# A helical minibinder against an Apea-like HEPN domain-containing protein

Target sequence: MPGNDPDVLAAELFKTFARFEYALKAAEFHKGEGAAEANWRRFAESVAASFEVPASEEFAQAIAYMLANPPKKQIVEGGVLGWNASAPQTDLQSDRVLIYVRRVRNNLFHGGKFNGRWFEPQRSAVLLQHSLTILNACLAASPAVSEAYHNEP

Starting binder sequence: DEIIVDVNDLDEADYYFEKYYEEFAKELKEKYGIKDYKEFKDKLYKDGKADKFIEDLKDFFEKNGIYFINKKNFKEIMFFYLVLIIALYFNK

Predicted complex (target, then binder):
């Protein structure tokens, strides 16, 4: 019985993701001088062991789901709306999974929802829930990011 | 003193929308007498209030010193942020 409304899950992902990205930049995971950008690759490297040996069954299931059911990008090809699931170019499982989480976040702005209705509400809810599970597990795995996340003003 | 945000820079925009969502949602709720998320969605989709709510959102940030600049997809991105932050407020 899914008690998970995709609207609620999308709003929670928005909040969690926004705080997480700030936390990355406020900790050490930024790209240096200039426009402040989160360094997701360096962060992925720092938590790679946690993705290889997940501390909880929920985290393990979320990783497995993302790898088996990667979120797609909405594209236009030959004038027809479609979807593309190109694999990320990375050698690191944590990086690949976190790229998928960012793809889920970006799809909130491009076509995961249309005219107040979800195109695939069951799949959207599962992707949103697993994205939240992954981000929360990453907080548990990174004291510096977790501190910045919980003390963000 | 004034903060200029390209709305297409989702990482920076996310920060300001998450920071101010509760204050804005409270003001919108009071201004239009919106009781819950369903009523917000009805006004947005059935009553055609999207442009007015986007203008309210823009005005709110400007009085807080934050200026979102126009680029491609400005209204579309503001629209999705509007929906996300109001959903967050009513479904806490």
């Amino acid at each position: 019985m899914p008690g998970n409304d995709p609207d609620v899950l999308a709003a929670e992902l928005f909040k969690t993701f926004a705080r997480f990205e700030y936390a990355l930049k406020a900790a050490e995971f930024h790209k240096g001088e200039g426009a402040a950008e989160a360094n997701w690759r360096r962060f992925a490297e720092s938590v790679a062991a946690s993705f290889e040996v997940p501390a909880s069954e929920e985290f393990a299931q979320a990783i497995a789901y993302m790898l088996a059911n990667p979120p797609k990008k909405q594209i236009v090809e030959g004038g027809v709306l479609g979807w593309n699931a190109s694999a990320p170019q990375t050698d690191l499982q944590s990086d690949r999974v976190l790229i998928y989480v960012r793809r889920v976040r970006n799809n909130l702005f491009h076509g995961g929802k249309f005219n107040g209705r979800w195109f695939e509400p069951q799949r959207s809810a599962v992707l949103l829930q697993h994205s939240l599970t992954i981000l929360n597990a990453c907080l548990a795995a990174s004291p510096a990011v977790s501190e910045a996340y919980h003390n963000e003003p | 003193d004034e903060i200029i945000v390209d709305v297409n820079d989702l990482d920076e925009a996310d920060y300001y929308f998450e920071k101010y969502y509760e204050e804005f949602a409270k003001e919108l709720k009071e201004k239009y007498g919106i009781k819950d998320y369903k009523e917000f969605k009805d006004k947005l989709y059935k009553d055609g209030k999207a442009d007015k709510f986007i203008e309210d959102l823009k005005d709110f940030f400007e009085k807080n010193g934050i200026y979102f600049i126009n680029k491609k997809n400005f209204k579309e991105i503001m629209f999705f942020y509007l929906v996300l932050i109001i959903a967050l407020y009513f479904n806490k």

The target was a bacterial Apea-like HEPN domain-containing protein, possibly a single domain of it, and the binder was a 92-residue minibinder. The site comprised two helical stretches of the target, Asp7 to Lys25 and Arg105 to His110, along with the loop from Gly111 to Gly116. The binder approached mainly through helices 1 and 4, covering the target's Phe14 and Phe109 and forming salt bridges with its Arg19 and Arg105.

All structures and effects on binding described here came from computation, not experiment. Each trial made one swap in the binder and was compared with the reference, meaning the best design up to that point.

## Around the target's Phe14, Phe109 and Arg105

The first trial, I77L, changed a helix 4 isoleucine that only grazed the target's Phe109. Once the swap was introduced, the predicted interaction weakened sharply. The variant could not be placed on the target with confidence, and the starting design remained the reference. So slight a contact did not explain the loss, although isoleucine's shape may have mattered to the binder's own packing.

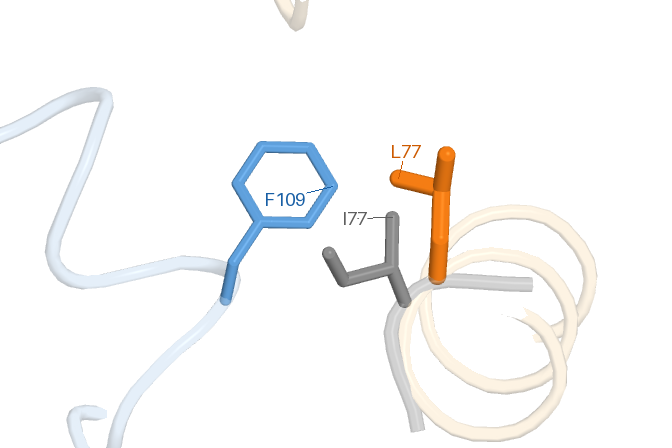
I77L overlaid on the earlier design's pose near target Phe109, with the old side chain in gray, the new one in orange and the target in blue. In every panel, a dashed line is a polar contact in that particular model; the description keeps to bonds found in a majority of the models.

D11T replaced a helix 1 aspartate that formed a salt bridge with the target's Arg105 while lying against the like-charged target Glu21. This variant's computed binding was on par with that of the reference, and the swap was not kept. Thr11 gave up the salt bridge but hydrogen-bonded to Glu21. Losing an attraction and relieving a repulsion may have roughly cancelled out.

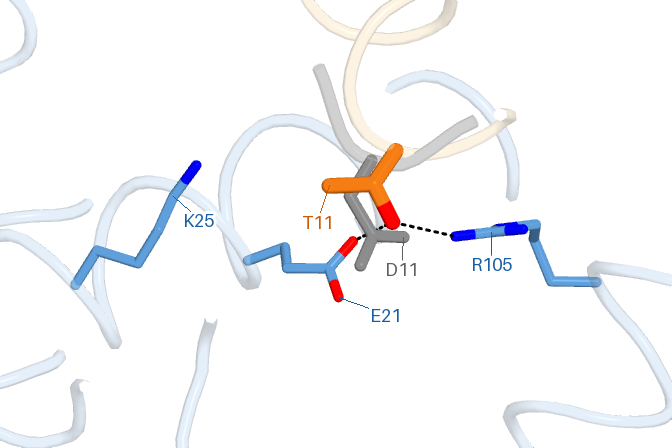
D11T with target Glu21, Lys25 and Arg105.

L84Q altered a helix 4 leucine that nestled among the target's Ala10, Phe14, Leu108 and Phe109. Introduced into the binder, it gave a lower predicted affinity, so leucine stayed. Gln84 still touched target Ala10 and Phe14 and hydrogen-bonded to the backbone of target Ala11, but it left Leu108 and Phe109, while the binder's Phe80 picked up Leu108. The new bond probably did not repay the cost of putting a polar amide in hydrophobic surroundings.

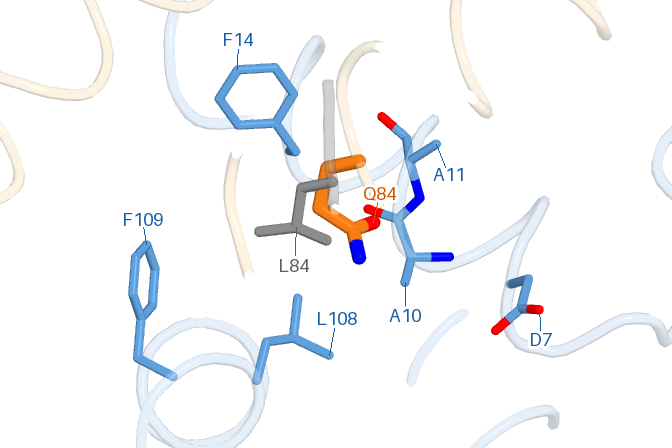
L84Q among target Ala10, Ala11, Phe14, Leu108 and Phe109.

Y81F removed the hydroxyl from a helix 4 tyrosine that rested against the target's Phe14 and Phe109. Applied to the reference, it strongly disfavored binding in the model and was dropped. No reliable arrangement of the complex emerged. The hydroxyl therefore seemed important, though the tyrosine's contacts showed no hydrogen bond to the target that would explain why.

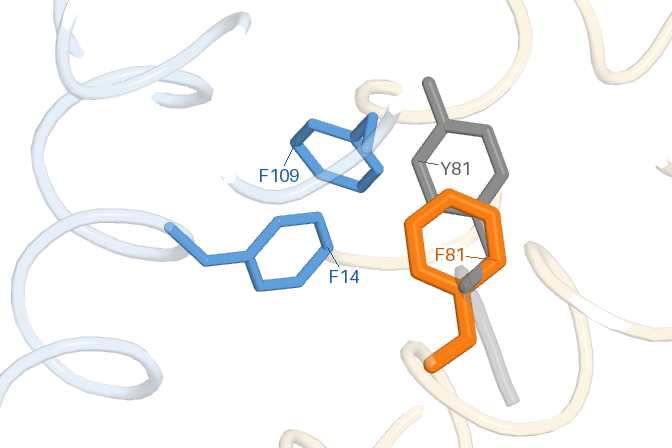
Y81F beside target Phe14 and Phe109.

L84M returned to the binder leucine seated against target Ala10, Phe14, Leu108 and Phe109. With methionine in place, the modelled interaction persisted essentially unaltered, and the reference stood. Met84 touched the target's Ala10, Ala11 and Phe14, and the binder's Phe80 again reached Leu108. Methionine gave up the same contacts as glutamine without the penalty, suggesting that hydrophobic character mattered more here than exact shape.

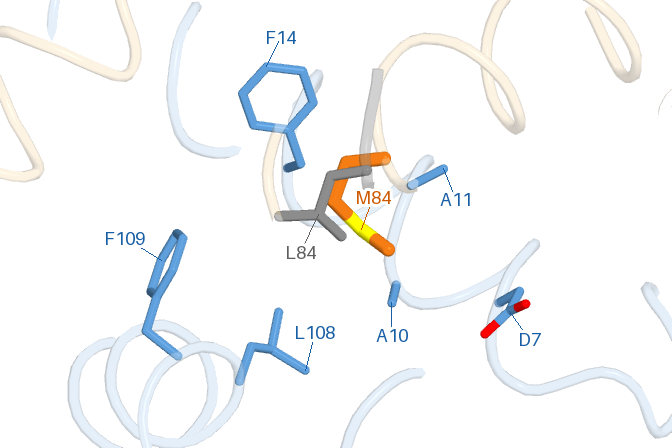
L84M among target Ala10, Ala11, Phe14, Leu108 and Phe109.

## The target's first helix and the body of the binder

A87T enlarged a helix 4 alanine that lay just within reach of the target's Asp7 and Ala11. The variant's predicted binding was much stronger, and it became the new reference. Thr87 settled against both residues, plausibly filling space that alanine had left open. Meanwhile, on binder helix 2, Tyr37 lost its hydrogen bond and packing with target Asp7, and Lys41 lost its salt bridge to the same residue. Those contacts were apparently dispensable once helix 4 fitted more closely.

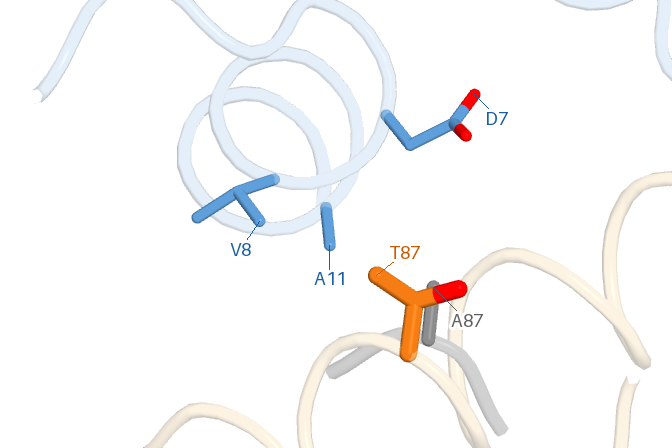
A87T with target Asp7, Val8 and Ala11.

F17V shortened a helix 1 phenylalanine that leaned on the target's Phe14. In the binder now carrying Thr87, it severely compromised the computed affinity and was discarded. Val17 still touched Phe14, but the binder's Asp11 and Asp14 lost their packing against target Glu21 and Ala18, respectively. Salt bridges from binder Lys41 to target Asp5 and Asp7 appeared, as did a contact from binder Phe79 to target Gly116, without making up the difference. The large ring may have been needed to seat helix 1.

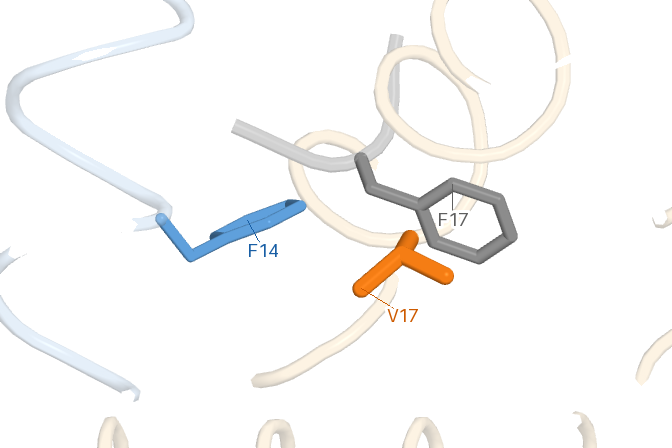
F17V next to target Phe14.

F61M changed a helix 3 phenylalanine that had no persistent contact with the target. Applied to the reference, it was predicted to be binding-neutral and was not carried forward. Met61 also stayed clear of the target, and a contact between binder Leu10 and target Arg105 disappeared at no evident cost. Another large hydrophobic side chain seemed to serve about equally well here.

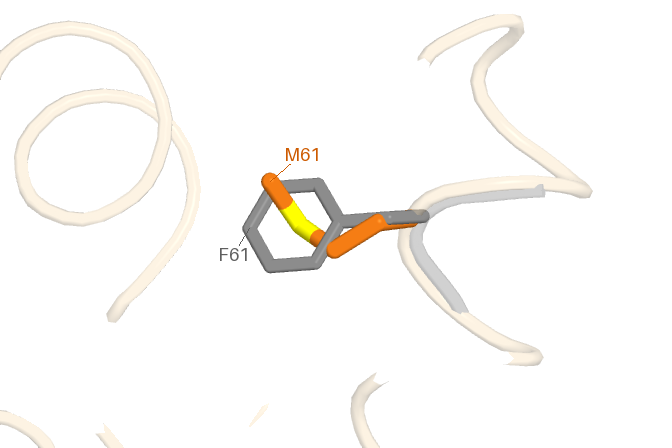
F61M, with no target residue near enough to be shown.

## The target's Phe109 and the adjoining loop

Y81V put a small, branched side chain in place of the binder tyrosine spanning target Phe14 and Phe109. Once it was introduced, the computed interaction weakened greatly, and tyrosine was retained. The model found no dependable position for this binder. Since phenylalanine had also fared badly, neither hydrophobicity nor an aromatic ring alone appeared sufficient at this position.

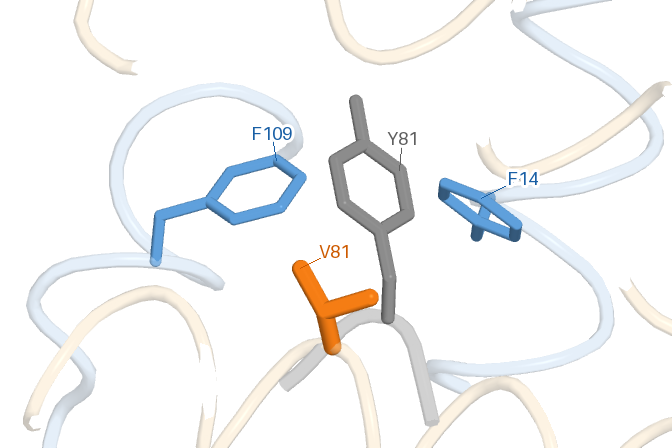
Y81V beside target Phe14 and Phe109.

E76R reversed the charge of a helix 4 glutamate that merely brushed the target's Phe109. This variant was predicted to bind more strongly than the reference and took its place, adding Arg76 to Thr87. The arginine hydrogen-bonded to the backbone of Phe109, while the contact between binder Leu10 and target Arg105 was lost. Arginine's long side chain can donate a hydrogen bond to a backbone carbonyl, as a charged glutamate cannot, and this probably contributed to the gain.

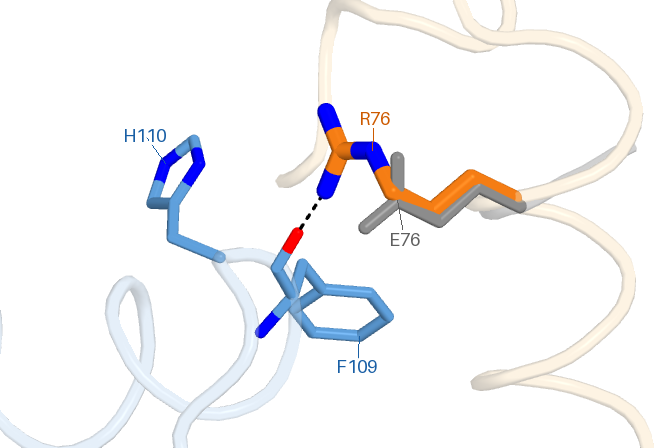
E76R with target Phe109 and His110.

V83T exchanged a helix 4 valine, in marginal contact with the target's Lys113, for a polar residue of similar shape. Introduced into the binder, it left the expected affinity about the same, so the reference kept valine. Thr83 made no lasting contact with the target. The position was probably too loosely engaged for the added hydroxyl to matter.

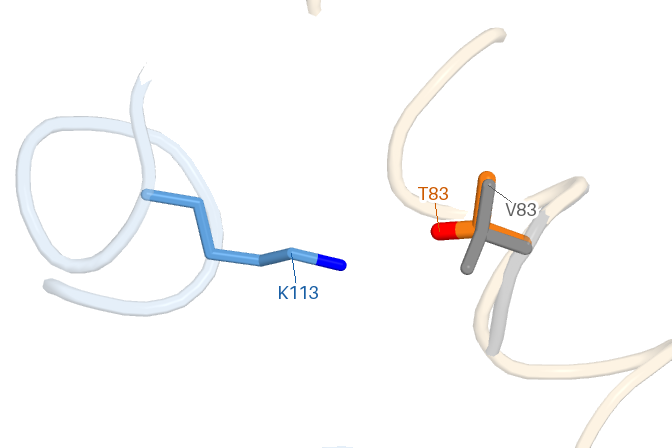
V83T near target Lys113.

R76A cut back the binder arginine that bonded to the backbone of target Phe109. Applied to the reference, it heavily disfavored predicted binding, and Arg76 stayed. Ala76 had no stable contact with the target. Because alanine also lacks the original glutamate's negative charge, the earlier gain seemed to come from what arginine supplied, beyond the simple removal of an acid.

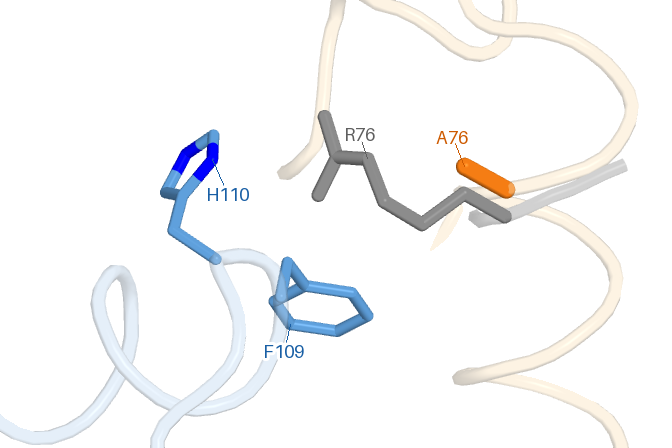
R76A with target Phe109 and His110.

## From the target's Asp7 to Arg19

E18K reversed the charge of a helix 1 glutamate that lay across the target's Phe14, Lys15, Ala18 and Arg19. That glutamate formed a salt bridge with Arg19 but also sat near the like-charged target Glu152. Once lysine was introduced, the modelled interaction became far weaker, and the swap was rejected. No well-defined complex was obtained. A positive charge facing Lys15 and Arg19 probably turned attraction into repulsion, outweighing any relief near Glu152.

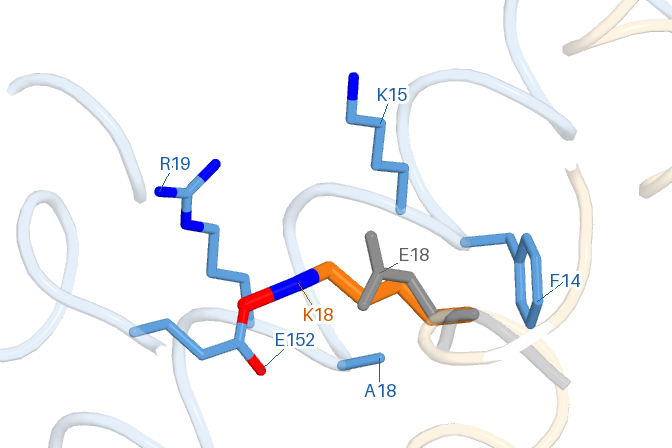
E18K with target Phe14, Lys15, Ala18, Arg19 and Glu152.

T87M lengthened the binder threonine that fitted against target Asp7 and Ala11. The variant's computed binding was much weaker than that of the reference, which kept threonine. Its placement on the target was too uncertain to assign contacts. Taken together, the residues tried here suggested a shallow space that alanine underfilled and methionine overfilled, although threonine's hydroxyl or branching might also have counted.

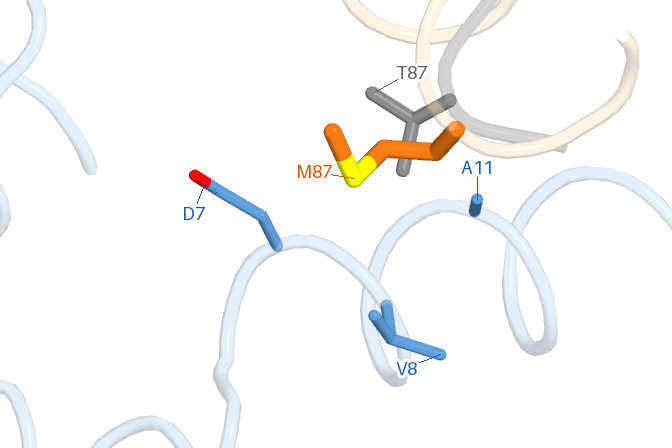
T87M with target Asp7, Val8 and Ala11.

## The middle of binder helix 4

F80R replaced a helix 4 phenylalanine that sat against the target's Phe109. Introduced into the binder, it improved the predicted affinity, and Arg80 joined Arg76 and Thr87 in the reference. The arginine preserved the contact with Phe109 and added hydrogen bonds to the backbone of target Leu108 and Gly111. Carbonyls at the end of a helix often lack partners within it, so the guanidinium group probably satisfied them while the aliphatic stem stood in for the lost ring.

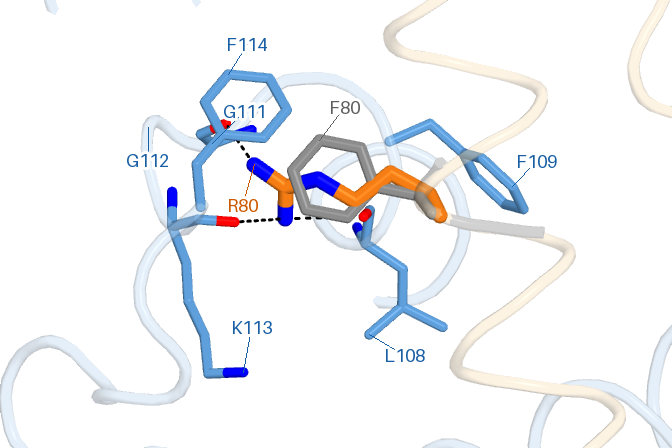
F80R with target Leu108, Phe109 and the loop from Gly111 to Phe114.

Y81F was then tried in this new background, where the binder's tyrosine still lay against target Phe14 and Phe109. Applied to the reference, it again strongly disfavored computed binding and was not kept. As before, no trustworthy bound structure emerged. The added contacts elsewhere had apparently not reduced the design's dependence on the tyrosine hydroxyl, whose role remained unexplained.

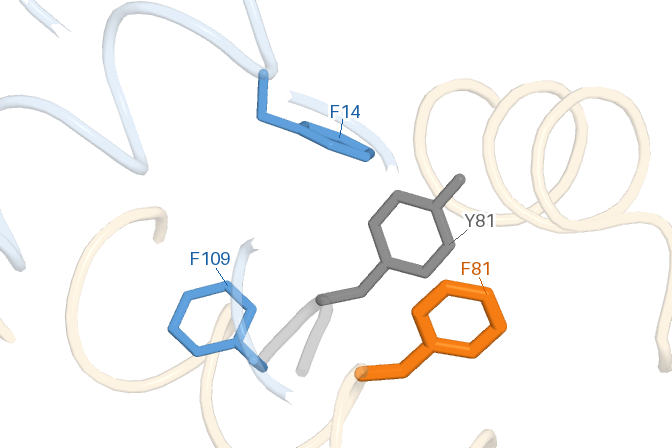
Y81F with target Phe14 and Phe109.

## The whole interface

The best design overall carried E76R+F80R+A87T. It was predicted to bind far better than the starting design, and its interface was modelled with confidence.

Final binder sequence: DEIIVDVNDLDEADYYFEKYYEEFAKELKEKYGIKDYKEFKDKLYKDGKADKFIEDLKDFFEKNGIYFINKKNFKRIMFRYLVLIITLYFNK

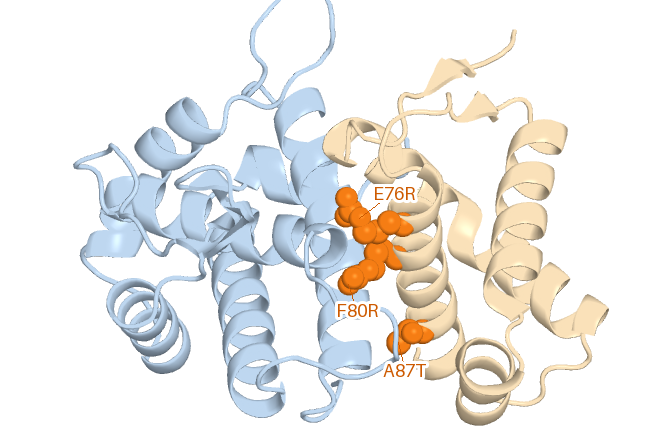
The final complex, with the target in pale blue, the binder in pale orange and the side chains that differ from the start as orange spheres.

The predictions favored a hydrophobic center over the target's Phe14 and Phe109, covered by the binder's Leu10, Phe17, Tyr81, Leu84, Ile85 and Leu88. Among the binder positions tested there, 81 preferred tyrosine specifically, 17 preferred phenylalanine to valine, and 84 accepted leucine or methionine. Nearby position 77 preferred isoleucine despite making little contact.

Around that center, the predictions favored arginines at binder positions 76 and 80, reaching the target backbone where helix gave way to loop. They also favored a compact threonine at 87 against target Asp7 and Ala11, and a glutamate at 18 opposite target Arg19. Binder positions 11, 61 and 83 each tolerated the swap tried. The changes to avoid in the binder were a polar amide at 84, a positive charge at 18, a long side chain at 87, leucine at 77, and any of the truncations tried at 17, 76 and 81, even one as small as the loss of the tyrosine's hydroxyl.